# Supplementary Note: Sequence edits in a 93-residue minibinder against an archaeal esterase

The target is an esterase from Archaea; the sequence used may be a single domain of it.

Target sequence: MLSVEDAYKIFHLDGFLRNINVSDIRLSRGHAEIEIPLEKNLLRVGGIMNGGAIMALSDAVGGISVMTNEGVQNEFTVNLNVNYLRQISTGPVKFIATTDRIGGKLAFCRIEVVDGNQELCATLIGTWYVVR

Starting binder sequence: SSFSFDDILADDDLSDDLRDLLRIMQEFARVAASGDSDDRADELEALIARARQYADSDDEDARFLALNFLATYENNTGGSNFVYYLNRLRSSQ

Structure prediction before any mutation:
């Protein structure tokens, strides 16, 4: 199973994600949570979280949740669909990924994005190709 | 960490159901991206109709991919089966 230390390395080594502070990572089998301080570099005009940042962080936490499953050596995102339900203006922001199903070739994850007021602000579903 | 459908289809070990479903999804993406979605609505719906058979596939990967694909389509089009497909995709938790 992917360790929390390895998950932090994924963020640190990524050319884009390394510019985003991650304040907490929690992992269990088929599950990953990350907590992100809502800093200025994540905001769009109007002081709300950038929708593209939400997509990028959701993609990362979804892939991490896939890596917590038994026998997974690597993963690649096939698709990811978002519903933006509520603007995010209050941090920290929590991204919660659950591997709902995993087969021999594909994994299916749900991601929920929750703001500092514990309000559900986005939901995502996606598919990852699994390398074993 | 992106991976194309062509990269997946290069895997000789895919089931027939999964291979066919991936090809349907490739064509769906091509038609959806053609730039005149109003003229393409019937074509997209025909591809969805073909994908529906895989929601009951014996191959787990194909079944779950179909359920995910169909749920996404219902959500994007305001279809009444979104919750049905989503519930089938989720395990008993």
């Amino acid at each position: 199973m992917l360790s929390v230390e390895d998950a932090y390395k994924i963020f640190h080594l990524d050319g884009f994600l390394r510019n985003i502070n991650v304040s907490d990572i929690r992992l269990s089998r088929g599950h990953a949570e990350i907590e992100i301080p809502l800093e200025k570099n994540l905001l769009r005009v109007g002081g709300i979280m950038n929708g593209g940042a939400i997509m990028a962080l959701s993609d990362a936490v979804g892939g991490i949740s896939v890596m917590t499953n038994e026998g997974v050596q690597n993963e690649f995102t096939v698709n990811l669909n978002v519903n933006y339900l509520r603007q995010i203006s209050t941090g920290p922001v929590k991204f919660i990924a659950t591997t709902d199903r995993i087969g021999g070739k594909l994994a299916f994850c749900r991601i929920e994005v929750v703001d500092g007021n514990q309000e559900l602000c986005a939901t995502l579903i996606g598919t990852w190709y699994v390398v074993r | 960490s992106s991976f194309s459908f062509d990269d997946i289809l290069a895997d000789d070990d895919l089931s027939d159901d999964l291979r066919d479903l991936l090809r349907i999804m490739q064509e769906f993406a091509r038609v959806a991206a053609s730039g005149d979605s109003d003229d393409r609505a019937d074509e997209l719906e025909a591809l969805i109709a073909r994908a529906r058979q895989y929601a009951d596939s014996d191959d787990e990967d194909a079944r779950f991919l179909a359920l995910n694909f169909l749920a996404t389509y219902e959500n994007n089009t305001g279809g009444s089966n979104f919750v049905y497909y989503l519930n089938r995709l989720r395990s008993s938790q």

All structures and all effects on binding described here are computed; none is measured.

**1.** If Ser4Glu/Phe82Leu is introduced into the starting design, the predicted verdict for binding is improvement, and the variant becomes the parent. Binder residues 4 (helix 1) and 82 (helix 5) have no steady target contact before or after. The changes lie elsewhere: binder Glu60 and Asp61 now form salt bridges with target Arg101, and binder Asp11 packs against target Tyr129. In exchange, binder Phe3 loses target Phe76 and Tyr129, and binder Ile8 loses target Val78. The new charge pairs may outweigh the lost packing, but the contacts do not show which edit matters.

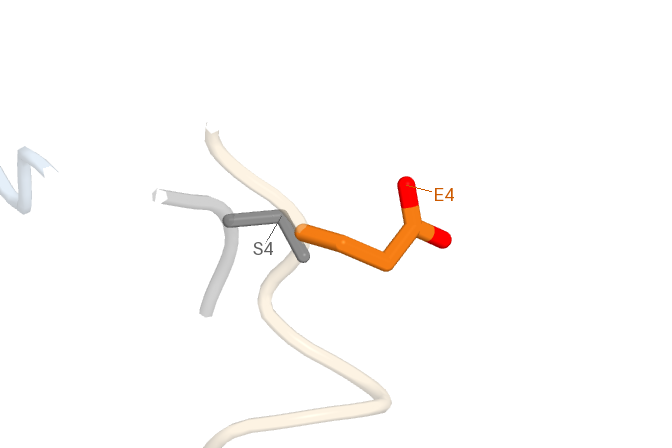
Close-up of Ser4Glu, old side chain gray and new one orange; no target residue (blue in these close-ups) is near enough to be drawn. Throughout, dashed lines are the polar contacts of just the one model drawn; the text follows the consensus of the predictions, so the two can differ.

**2.** Ile8Trp/Met25Tyr in the binder: predicted to weaken binding to the target, so the parent stays. In the parent, Ile8 (helix 1) packs on target Tyr129, and Met25 (helix 2) lies at the edge of target Val78 and Asn79. The model of the variant is too uncertain for its contacts to be read. Both edits put a bulky aromatic ring in place of a slimmer side chain, and one or both may be too large for the space available.

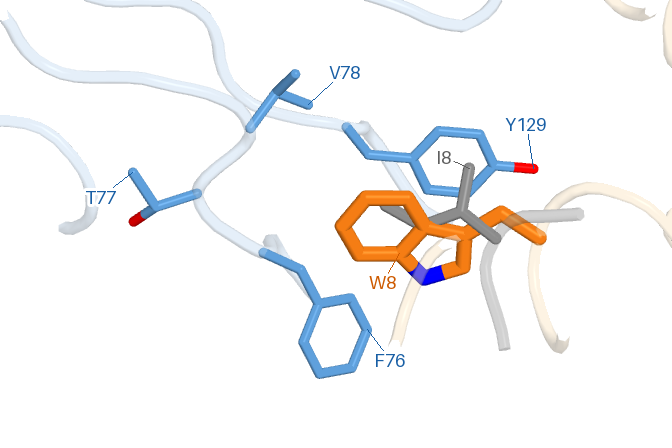
Close-up of Ile8Trp, with target Phe76, Thr77, Val78 and Tyr129.

**3.** Outcome of Phe3Glu/Met25Ala/Phe64Leu: the complex with the target is predicted to be destabilized, and the parent is kept. In the parent, Phe3 (helix 1) packs on target Thr77, Met25 (helix 2) makes slight contact with target Val78 and Asn79, and Phe64 (helix 4) packs on target Arg101 and Phe108. All three edits remove nonpolar bulk, which plausibly costs packing. The variant has no reliable modelled pose, so the loss cannot be assigned to any one of them.

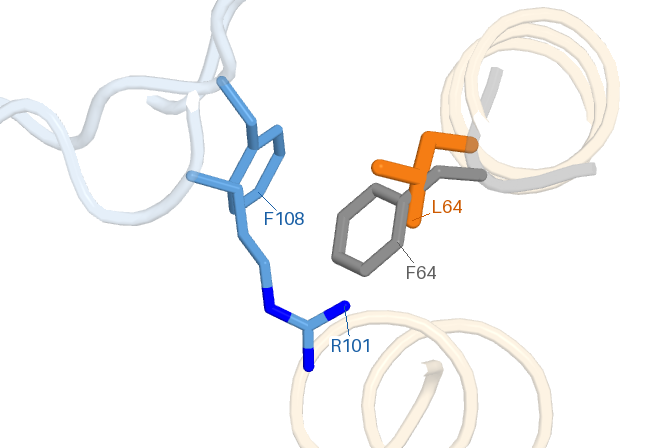
Close-up of Phe64Leu, with target Arg101 and Phe108.

**4.** Ser1Asn/Asp13Glu/Phe64Trp on the target: a probable wash, and the parent is unchanged. Ser1, in a loop, gives up its hydrogen bond to target Thr77, and Asn1 only grazes target Phe76. Glu13, also in a loop, forms a salt bridge with target Lys105, which Asp13 hardly reaches. Trp64 (helix 4) keeps the packing of Phe64 on target Arg101 and Phe108. Binder Phe3 also gains target Phe76, and binder Leu65 gains target Phe108. The gains and the lost hydrogen bond may roughly cancel.

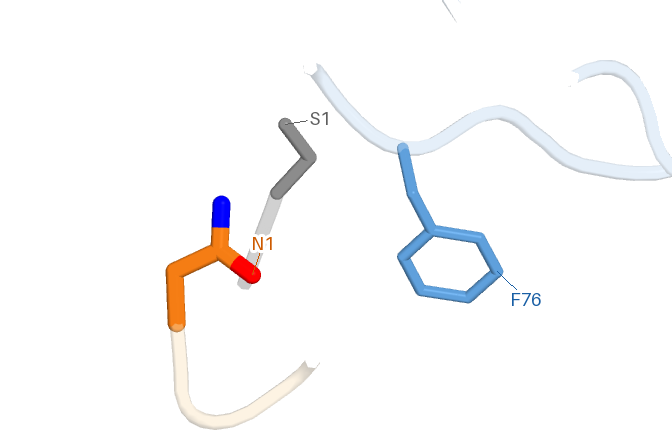
Close-up of Ser1Asn, with target Phe76.

**5.** If Asp38Gly is introduced, the predicted verdict for binding is no change, and the parent stays. Residue 38 sits in helix 3 of the binder and has no steady target contact with either side chain. Binder Leu65 gains packing on target Phe108, with no visible benefit to the prediction. A neutral result is plausible for a position away from the interface.

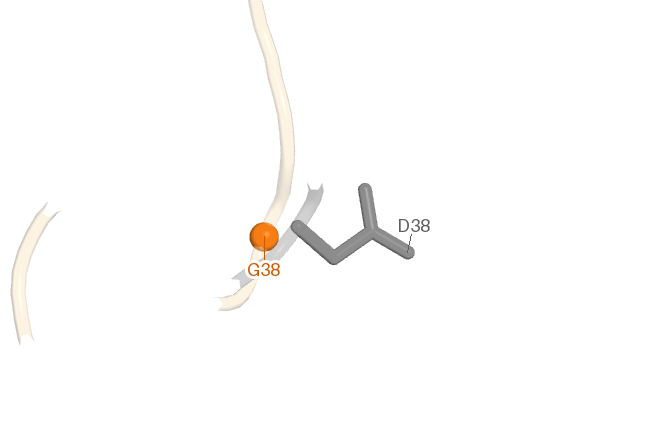
Close-up of Asp38Gly; no target residue is near enough to be drawn.

**6.** Phe3Asp/Glu60Asp/Phe64Tyr in the binder: predicted to strengthen binding to the target, and the variant becomes the parent. Phe3 (helix 1) packs on target Thr77, whereas Asp3 has no steady contact. On helix 4, Asp60 keeps the salt bridge of Glu60 with target Arg101, and Tyr64 keeps the packing of Phe64 on target Arg101 and Phe108. Binder Leu65 gains target Phe108, while binder Asn68 loses it. Binder Asp61 loses its salt bridge with target Arg101, and binder Arg63 brings a like charge near that residue. The contacts are mixed and do not single out an edit; they do show that Tyr64 retains the aromatic packing.

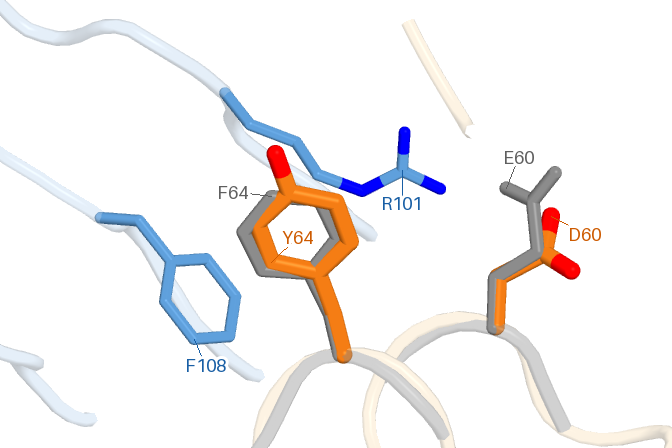
Close-up of Phe64Tyr and Glu60Asp, with target Arg101 and Phe108.

**7.** Outcome of Asp7Ile/Leu44Gln/Phe69Leu: the complex with the target is predicted to be stabilized, and the variant becomes the parent. Asp7 (helix 1) has no steady target contact, but Ile7 packs on target Phe76. Residues 44 (helix 3) and 69 (helix 4) have no steady contact before or after. Binder Met25 now packs on target Val78 and Asn79. A nonpolar side chain suits the nonpolar ring of Phe76 better than a charged one, which may contribute, although the three edits are not tested apart.

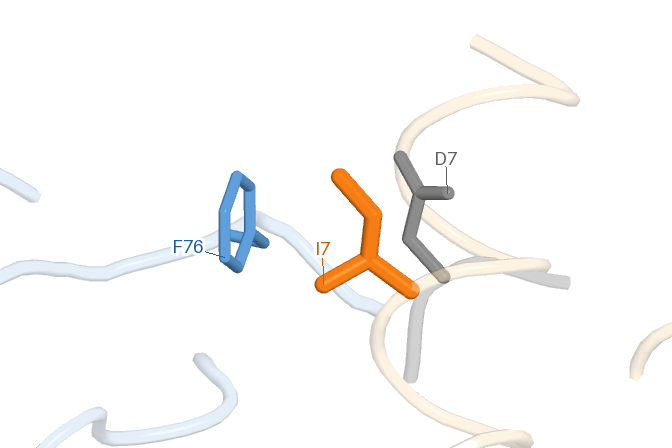
Close-up of Asp7Ile, with target Phe76.

**8.** Ile8Met on the target: a probable improvement, and the variant becomes the parent. Ile8 (helix 1) packs on target Phe76 and Tyr129; Met8 keeps both and adds target Val78. The side chain of binder Asp61 also gains a hydrogen bond to the backbone of target Leu106. As this is the only edit, the predicted gain belongs to it. The long, unbranched methionine probably reaches more of this nonpolar patch.

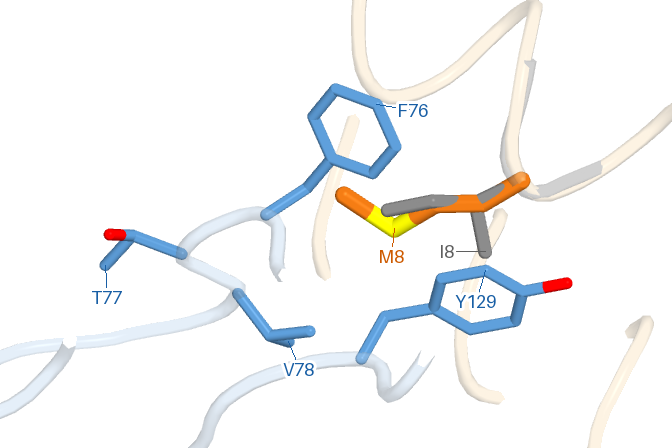
Close-up of Ile8Met, with target Phe76, Thr77, Val78 and Tyr129.

**9.** If Asp6Thr/Asp20Ser/Asp60Thr is introduced, the predicted verdict for binding is no change, and the parent stays. Residues 6 (helix 1) and 20 (helix 2) have no steady target contact in either version. Asp60 (helix 4) has none in this parent, while Thr60 forms a hydrogen bond to target Arg101. That single polar contact may be too small to shift the prediction.

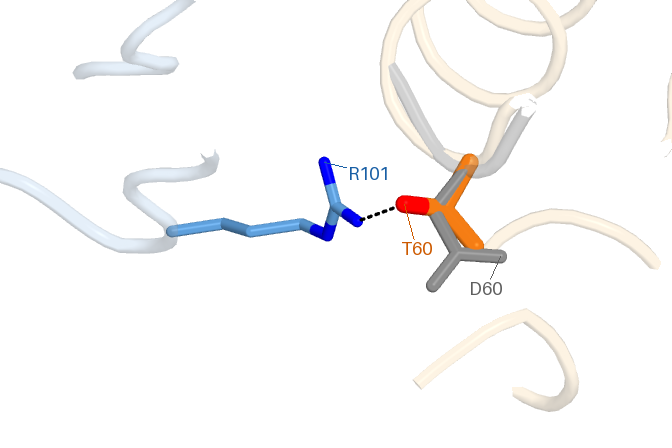
Close-up of Asp60Thr, with target Arg101.

**10.** Tyr64Leu/Thr72Ala in the binder: predicted to weaken binding to the target, so the parent is kept. Both residues are on helix 4, and both keep their partners: residue 64 packs on target Arg101 and Phe108, residue 72 on target Asn81. Binder Asn75 gains a hydrogen bond to target Asn83, but binder Asp61 loses its hydrogen bond to the backbone of target Leu106, and binder Leu65 loses target Phe108. Leucine lacks the aromatic ring of tyrosine, a possible reason for the weaker prediction, though Thr72Ala may share in it.

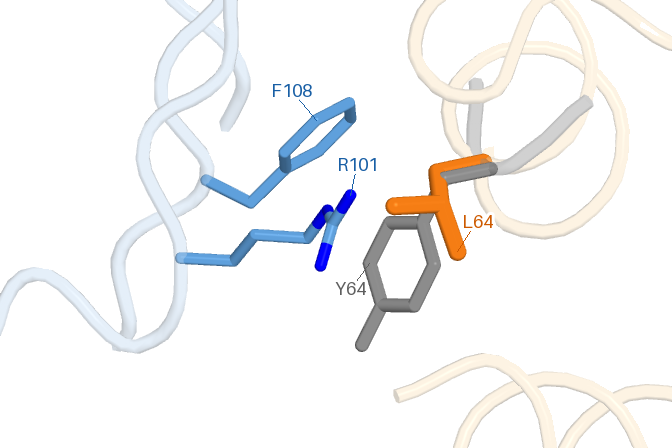
Close-up of Tyr64Leu, with target Arg101 and Phe108.

**11.** Outcome of Asp60Thr: the complex with the target is predicted to be unchanged, and so is the parent. Tested alone, Thr60 (helix 4) comes only marginally within reach of target Arg101, where Asp60 has no steady contact. Neither side chain appears to be doing much at the interface, which agrees with the neutral result of the earlier combination containing this edit.

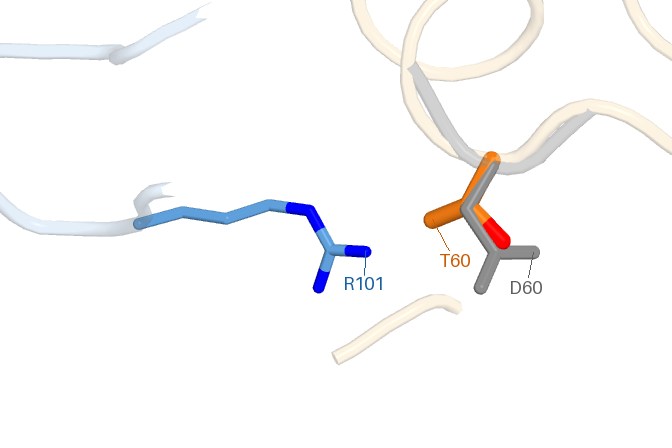
Close-up of Asp60Thr as a single edit, with target Arg101.

**12.** Tyr64Arg/Leu65Gly/Ser92Glu on the target: a probable impairment, and a large one; the parent stays. Arg64 (helix 4) still packs on target Arg101 and Phe108 but sets positive charge against the positive Arg101. Leu65, beside it, packs on target Leu106, Phe108 and Thr127; Gly65 keeps only traces of the first two. Glu92 (helix 5) gains a backbone hydrogen bond to target Arg101. Binder Asn75 and Asn76 gain hydrogen bonds to target Asn83 and Asn81, while binder Asp11 loses target Tyr129 and binder Met25 loses target Asn79. Charge repulsion and the missing leucine side chain are both likely contributors, in unknown proportion.

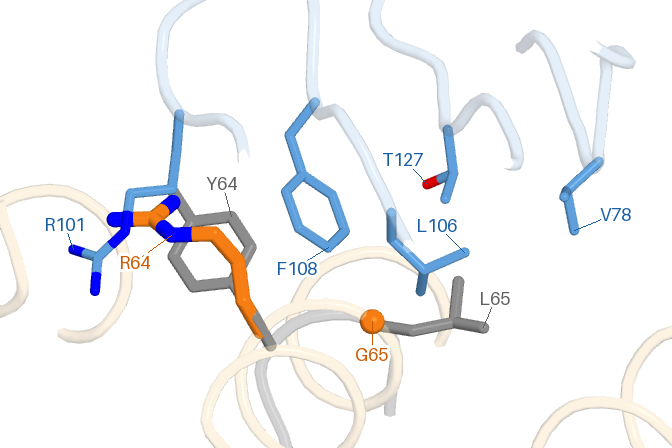
Close-up of Tyr64Arg and Leu65Gly, with target Val78, Arg101, Leu106, Phe108 and Thr127.

**13.** If Ser15Thr/Gln93Ser is introduced, the predicted verdict for binding is no change, and the parent stays. Residue 15, in a loop, has no steady target contact with either side chain. Gln93, in the final loop, has a marginal contact with target Arg101 that Ser93 gives up. Losing so slight a contact would be expected to matter little.

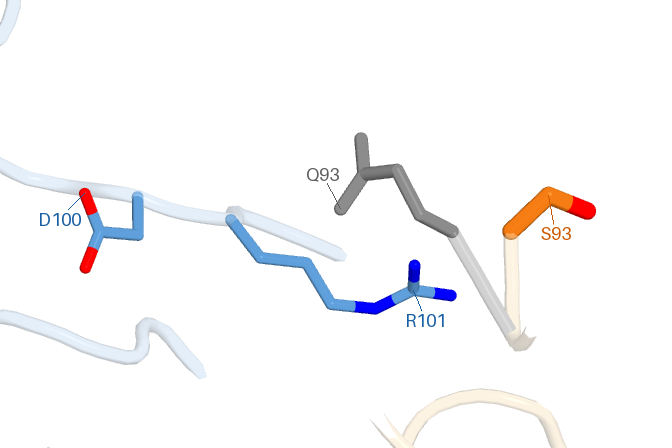
Close-up of Gln93Ser, with target Asp100 and Arg101.

**14.** Glu4Tyr/Ser92Pro in the binder: predicted to weaken binding to the target markedly, so the parent is kept. In this parent, Glu4 (helix 1) packs on target Phe76, and Tyr4 does not. Pro92 (helix 5) drops the faint contact of Ser92 with target Arg101. Losses spread further: binder Phe5 leaves target Val78, binder Asp11 leaves Tyr129 and binder Leu18 leaves Leu106. The size of the drop fits this wide loss of packing, but the two edits cannot be separated.

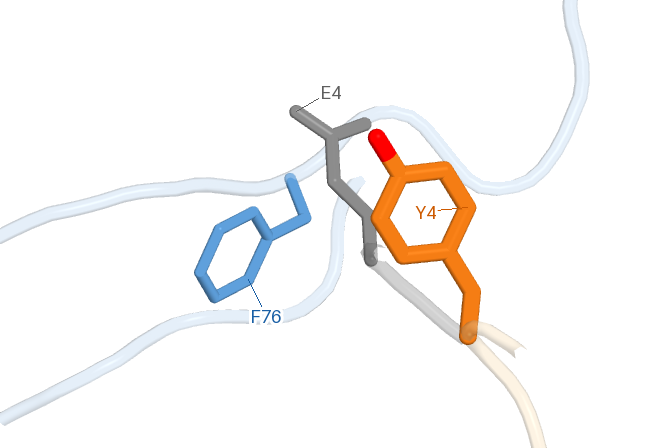
Close-up of Glu4Tyr, with target Phe76.

**15.** Outcome of Asn68Phe/Thr72Ala: the complex with the target is predicted to be destabilized, and the parent stays. Both residues lie on helix 4. Phe68 packs on target Phe108 and Ile125, which Asn68 only brushes, and binder Asp61 gains a salt bridge with target Arg101. Against this, Ala72 loses the packing of Thr72 on target Asn81. That loss may contribute, but the contacts do not explain why it should outweigh the gains.

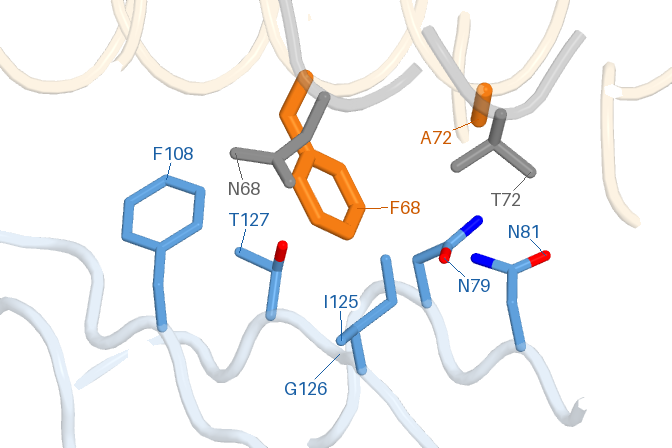
Close-up of Asn68Phe and Thr72Ala, with target Asn79, Asn81, Phe108, Ile125, Gly126 and Thr127.

**16.** Ile7Leu/Leu14Val on the target: a probable impairment, and the parent stays. Leu7 (helix 1) still packs on target Phe76, and Val14, in a loop, still packs on target Lys105. The listed change is elsewhere: binder Asp61 loses its hydrogen bond to the backbone of target Leu106. Valine is shorter than leucine and may cover Lys105 less well, but the contacts leave the result largely unexplained.

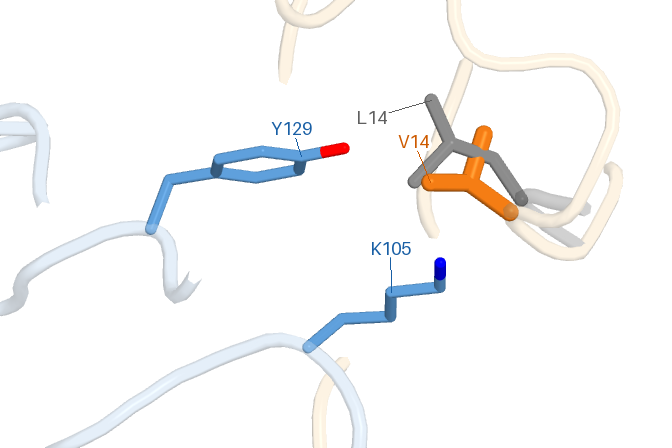
Close-up of Leu14Val, with target Lys105 and Tyr129.

The overall best is therefore the variant completed by Ile8Met, which also carries Phe3Asp, Ser4Glu, Asp7Ile, Leu44Gln, Glu60Asp, Phe64Tyr, Phe69Leu and Phe82Leu. It is predicted to bind far better than the starting design, with a confident modelled interface.

Final binder sequence: SSDEFDIMLADDDLSDDLRDLLRIMQEFARVAASGDSDDRADEQEALIARARQYADSDDDDARYLALNLLATYENNTGGSNLVYYLNRLRSSQ

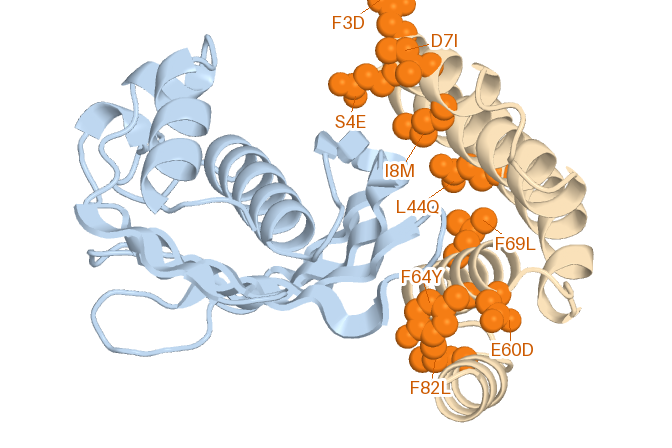
The whole final complex, target pale blue and binder pale orange, with side chains that differ from the starting design as orange spheres.

## What this target wants from a binder

The predictions favor a nonpolar face on helix 1 against target Phe76, Val78 and Tyr129. Position 8 has the clearest evidence: methionine improves on isoleucine as a single edit, while tryptophan appears only in a weaker pair. Isoleucine at position 7 belongs to an improved combination. Phenylalanine at position 3 is dispensable, since aspartate is carried in the best design.

On helix 4, position 64 favors an aromatic side chain against target Arg101 and Phe108. Tyrosine is retained and tryptophan occurs in a neutral variant; leucine occurs in two weaker ones, and arginine, a like charge beside Arg101, in a much weaker one. Leucine at position 65 fills the neighboring nonpolar surface, and glycine there is best avoided. Threonine at 72 is worth keeping, as both combinations with alanine are weaker, though neither isolates it.

Target Lys105 calls for acidic partners. Binder Asp11 and Asp61 fill that role in the final model, where Asp61 also bonds to the target backbone; neither is edited, so their importance is inferred from contacts alone. Position 60 tolerates aspartate or threonine.

Extra contacts alone are a poor guide: several variants gain them without a better prediction.